A methionine sits in the loop between the helix and the strand that form much of this binding site. The target is a DUF4286 family protein from Chloroflexota, possibly just one domain of it, and the binder is a nanobody, numbered sequentially along its chain. All structures and outcomes here are a model's predictions, plausible but untested by experiment.

Target: MSNAVLLVYTNCPAEREAEFNRWYDEVHIPDLLREVPGIEAARRYRLSGPAPAMQLRDGSSAVAQYLAVYEITTDDTRGFMRRITEVSQDLGRRGRMFDGLQLVAAVTYTALGERQTAPA

Starting nanobody: QVQLQESGGGLVQAGGSLRLSCAASRSDFLPLSSNWYRQPPGMQRELVATIWMFGLITYADSVKGRFTISRDRARNTVYLQMNSLKPEDTGVYYCNARVFDLDVFEFASYWGQGTQVTVSS

Co-folded model of the target and the binder:
């Protein structure tokens, strides 16, 4: 088992931002923490400054306004991605997903070493 | 890896309707969005409509109110219903899927071959 992070980049319609954030924080993250083995913690972030336009692998350009960071433990990041995908689709079938979600990208990184912390 | 096949194009009089279909050969990937693009004669390809993973739908301004994108997950098929067609809607229509491919652990974009739509005045 190794430590990793999953980074999930998202947008939503501007007029539904409050609904999106409530759903994400109060419904979605709790559901994932409960139903996806290996998620240790989650925190969400909003883009705080200007970002350069980035060209995606499909030739399109996107800037994600929101980032969810999941701290995970897994021996198989591909298997983890398959599992969270299956859970998310099942949550959709159960009416628990926000229909305005724009999933821009998701990526995993594996830890190179121990967490380093600032001196007290 | 994934093949997309458009159908339903053709010649139609202005004011008429066509329904385009885009069938995917496989379903073992995470679809992030399904898109319709068009390429008018002598112009660049332009985005027409998108249906996102959990049902958000967006349209180009030029087609709002006339075109409807929809999806049948059981058939792995995305549709574009085009009503009140105008000569300026003439072009090659392409379907596109942005996906996370679970077999190779990669984000990918797959394109169909295109279907011709011609709207006569």

## Trial 1: R98Y and L102Q

In the binder's CDR3, Arg98 forms a salt bridge with target Asp58 and hydrogen-bonds to the backbone of target Val104, while Leu102 contacts target Arg82. Changing both is predicted to destabilize the complex. Tyr98 lies against target Leu56 and Asp58 with neither polar link, and Gln102 shifts to a backbone bond with target Arg78. Binder Leu30 also leaves target Thr85. Losing arginine's bonds may matter, but the edits cannot be separated.

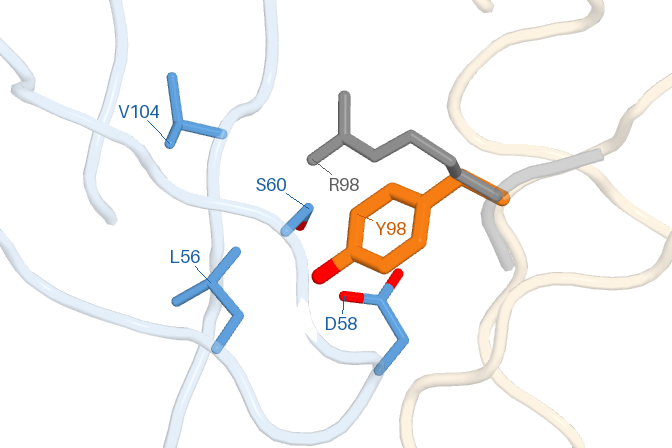
R98Y near target Leu56, Asp58 and Val104, with the old side chain gray, the new one orange and target residues blue. Only one of the repeated predictions is pictured each time, with dashes for its possible hydrogen bonds; only those that persist from model to model count as bonds in the text.

## Trial 2: M53A and F105V

Binder Met53 in CDR2 has no lasting target contact, and Phe105 in CDR3 covers target Thr77, Arg78 and Met81. The pair is predicted to be beneficial and becomes the current lead. Ala53 still makes no steady contact, and Val105 keeps only target Arg78. Less bulk may let either loop settle more comfortably.

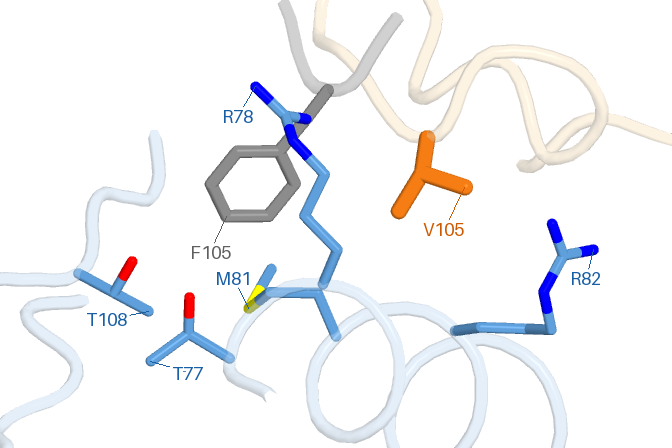
F105V beside target Thr77, Arg78, Met81 and Arg82.

## Trial 3: L56M and D103Y

Binder Leu56 in CDR2 rests on target Pro13, Gly100 and Gln102 and shares a backbone hydrogen bond with target Asp99. Binder Asp103 grazes target Arg82. Together the edits are predicted to be harmful. Both new residues keep the old contacts, and CDR3 even gains some with target Arg57 and Arg82, so the contacts do not explain the result.

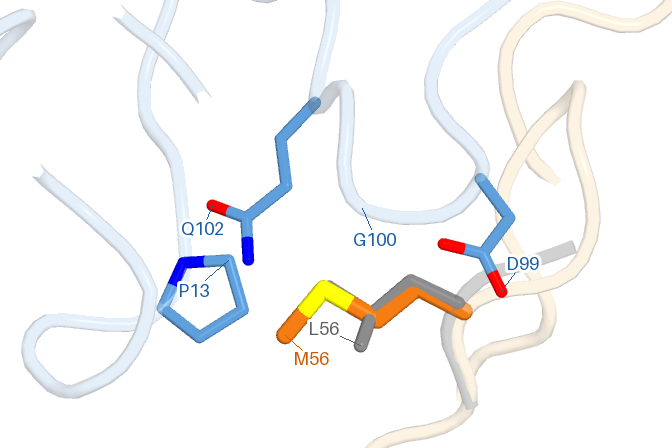
L56M with target Pro13, Asp99, Gly100 and Gln102.

## Trial 4: A53F and V105Y

These edits put aromatic rings at binder Ala53, which has no steady partner, and Val105, which meets target Arg78. The prediction is strongly deleterious. The model finds no reliable binding arrangement. Crowding at either position is a plausible cause.

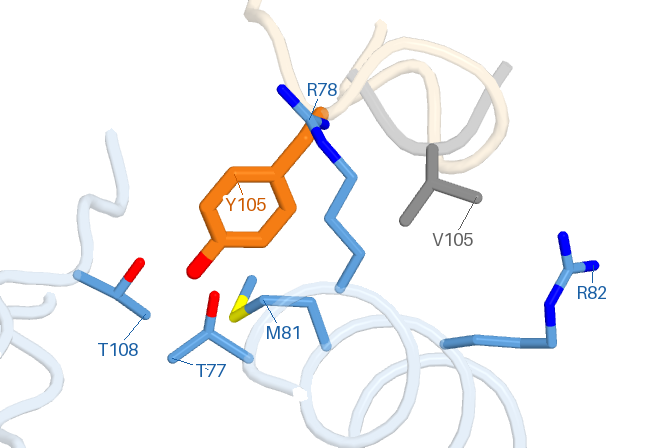
V105Y overlaid on the earlier pose, near target Arg78, Met81 and Arg82.

## Trial 5: L30S

Binder Leu30 in CDR1 leans on Thr85 of the target helix. Serine here is predicted to destabilize the complex. It only brushes target Gln89, probably being too short and polar to replace leucine's packing. A new hydrogen bond from binder Arg98 to the backbone of target Leu103 does not compensate.

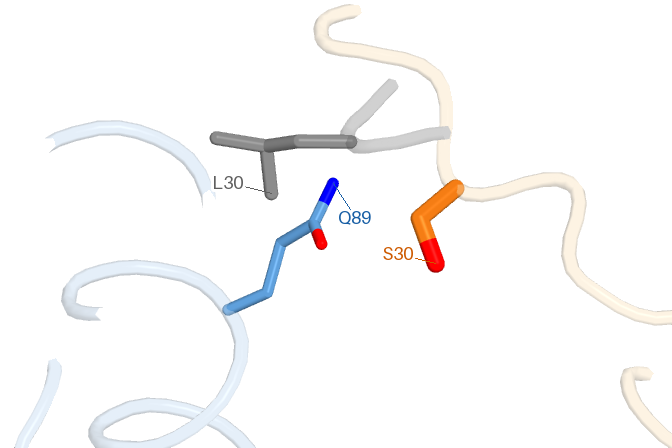
L30S near target Gln89, with the old binder overlaid on the new pose.

## Trial 6: F54L

Binder Phe54 in CDR2 nestles against target Met97, the loop methionine, and Leu101. Leucine is predicted to be very harmful. No dependable pose emerges, which suggests that this hydrophobic patch needs the broad, flat ring.

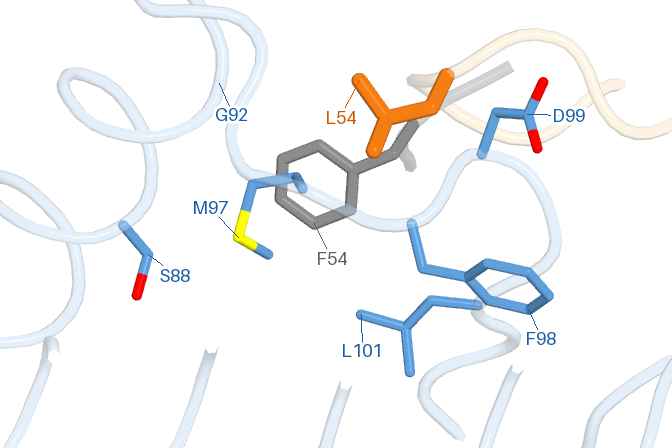
F54L among target Ser88, Gly92, Met97 and Leu101.

## Trial 7: G55L

Binder Gly55 makes only glancing contact with target Asp99. The edit is predicted to destabilize the complex greatly. Leu55 has the same marginal contact, so the cause may lie within CDR2: glycine allows backbone angles in a turn that leucine adopts poorly.

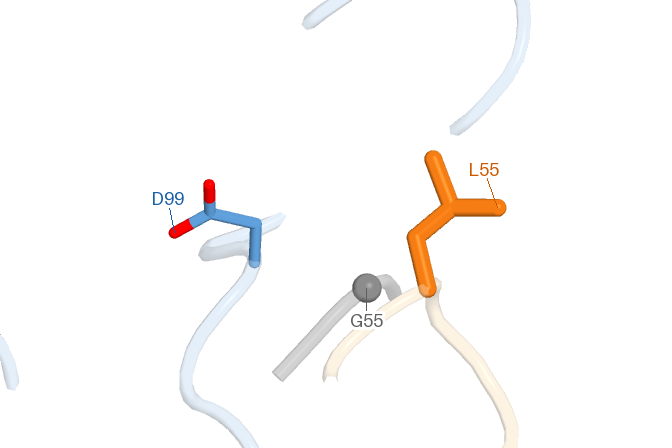
G55L next to target Asp99.

## Trial 8: A53L

Binder Ala53 has no persistent contact with the target. Replacing it with leucine is predicted to be deleterious. Leu53 finds no partner either. This isolated edit agrees with the paired ones in favoring a small residue here, perhaps for the shape of CDR2.

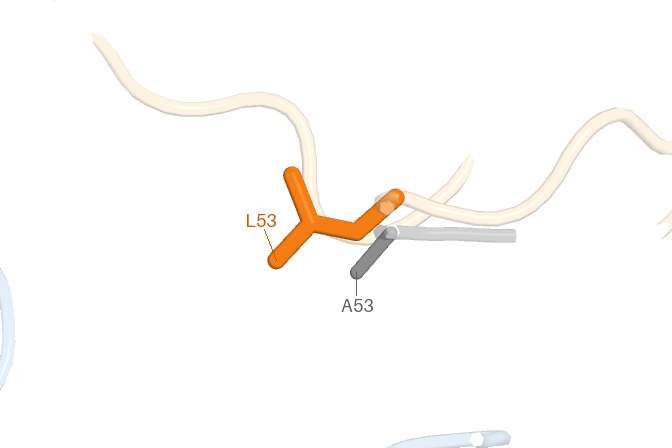
A53L, with no target residue close enough to draw.

## Trial 9: F54I

The ring of binder Phe54, lying on target Met97 and Leu101, gives way to a branched side chain. A large destabilization is predicted. As with leucine, the binder cannot be placed with confidence, so hydrophobicity alone seems insufficient.

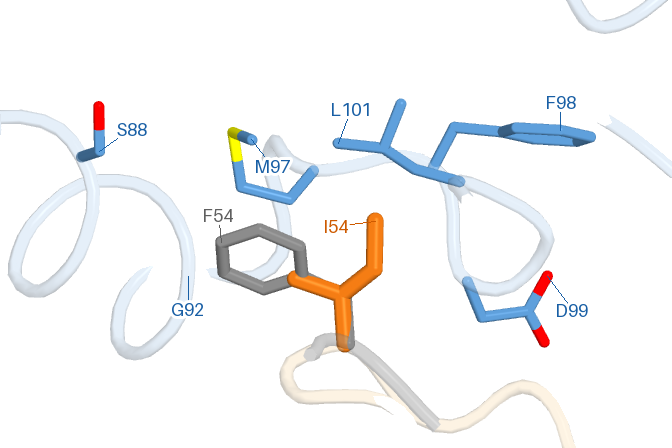
F54I overlaid on the earlier pose, near target Met97 and Leu101.

## Trial 10: L56G

This edit removes the binder side chain that touches target Pro13, Gly100 and Gln102. It is predicted to stabilize the complex and is carried into the current lead. Gly56 gives up that packing but retains the backbone hydrogen bond to target Asp99. That bond may be what counts, with glycine letting the loop form it under less strain.

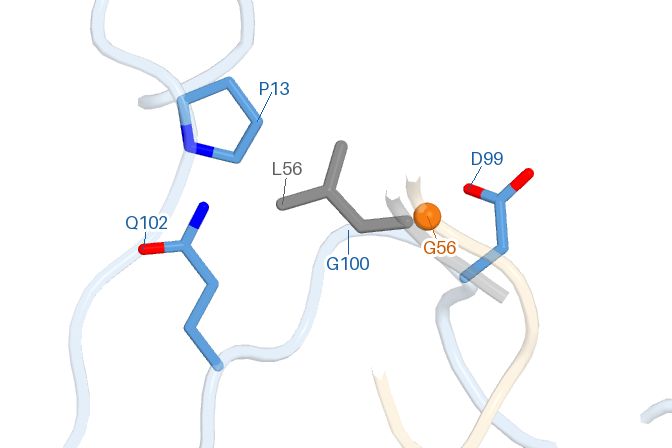
L56G with target Pro13, Asp99, Gly100 and Gln102.

## Trial 11: F54I

In the current lead, binder Phe54 reaches target Gly92 as well as Met97 and Leu101. Isoleucine is again predicted to be severely harmful. The pose becomes uncertain, so the nearby glycine apparently does not relax the need for the ring.

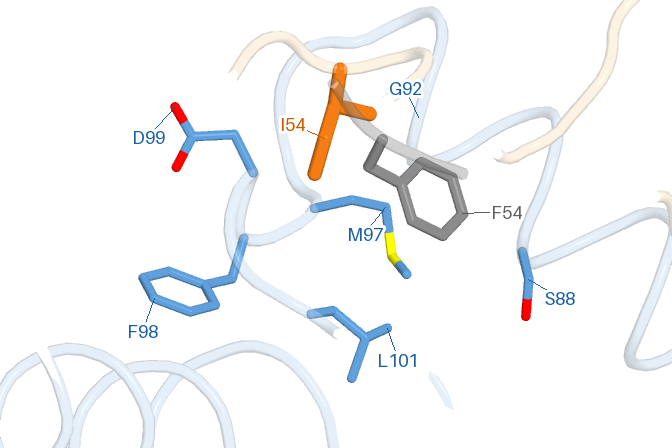
F54I among target Gly92, Met97 and Leu101.

## Trial 12: F29I

Binder Phe29 in CDR1 just skims target Gln89. The swap is predicted to be neutral, and the current lead stays. Ile29 has no steady contact, and binder Leu30 slips off target Thr85 at no evident cost. Position 29 appears peripheral.

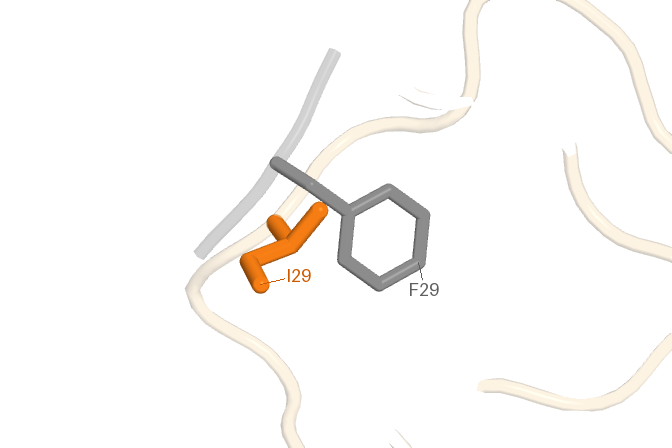
F29I, with no target residue within drawing range.

## Trial 13: W52I and R98D

Binder Trp52 in CDR2 rests on target Gln102, and Arg98 hydrogen-bonds to the backbone of target Val104. Replacing both is predicted to be highly deleterious. No convincing pose remains. Aspartate cannot donate arginine's hydrogen bond and may repel target Asp58, while isoleucine lacks tryptophan's broad face. Either could be responsible.

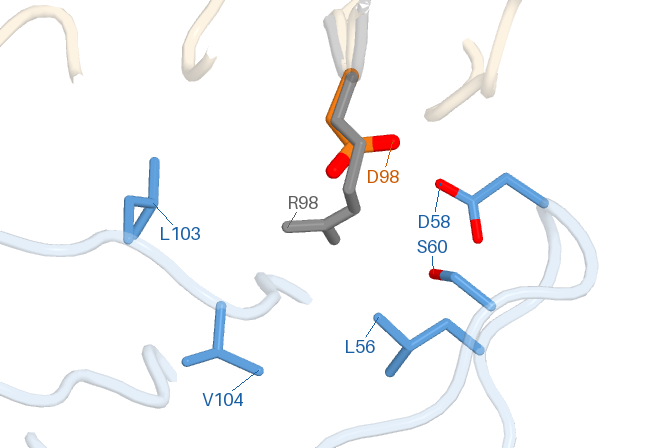
R98D overlaid on the earlier pose, near target Asp58, Leu103 and Val104.

## Trial 14: G56H and A108H

Binder Gly56 holds the backbone bond to target Asp99, while Ala108 in CDR3 has no regular partner. Introducing both histidines is predicted to destabilize the complex substantially. His56 keeps that bond, touches target Pro13 and Gly100, and hydrogen-bonds to target Gln102. His108 gains nothing steady. Elsewhere some contacts form, but binder Leu30 and Phe100 leave target Thr85, and Leu102 loses its bond to target Arg82. Either histidine may shift the binder against the helix.

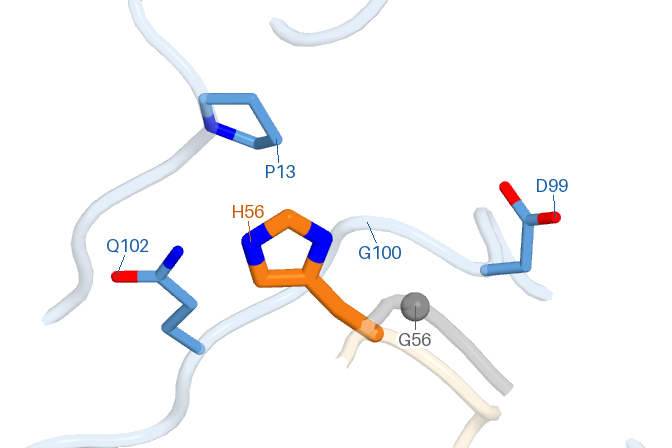
G56H with target Pro13, Asp99, Gly100 and Gln102.

## Trial 15: L32I

Binder Leu32 in CDR1 sits against Leu103 on the target strand. Isoleucine is predicted to be helpful and joins the current lead. It keeps that contact, while binder Leu30 gains target Glu86 and binder Leu102 loses its Thr85 contact and Arg82 hydrogen bond on the target. The different branching may seat CDR1 better, though the contacts leave the reason unclear.

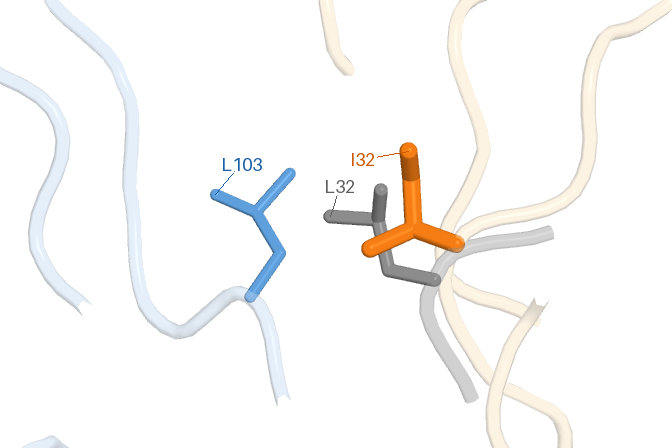
L32I against target Leu103.

## What the predictions favor

The best design combines M53A, F105V, L56G and L32I, and is predicted to form a much more favorable complex than the start, with a confidently modelled interface.

Final nanobody: QVQLQESGGGLVQAGGSLRLSCAASRSDFLPISSNWYRQPPGMQRELVATIWAFGGITYADSVKGRFTISRDRARNTVYLQMNSLKPEDTGVYYCNARVFDLDVVEFASYWGQGTQVTVSS

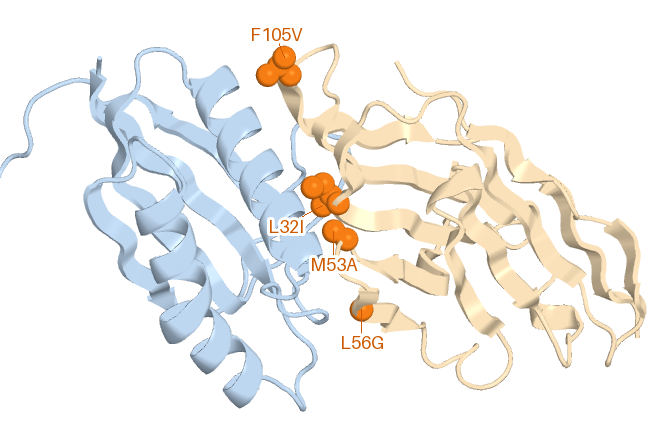
The final complex, with the target pale blue, the binder pale orange and side chains changed from the start as orange spheres.

The predictions most clearly favor phenylalanine at binder position 54, over target Met97 and Leu101. They also favor hydrophobic side chains on the helix and strand: binder Leu30 on target Thr85, Glu86 and Gln89, and binder Ile32 on target Leu103. Binder Phe100, Leu102, Val105 and Phe107 cover the helix around target Arg78, Met81 and Arg82, although none was tested alone.

Binder Arg98 bonds to the backbone of target Leu103 and Val104, and binder Trp52 lies on target Gln102. Both look worth keeping, on evidence from paired edits only.

Around Phe54, the model prefers a small binder loop: alanine at 53 and glycines at 55 and 56, the last bonding to target Asp99 through its backbone. Avoid bulk there, leucine or isoleucine at 54, and serine at 30.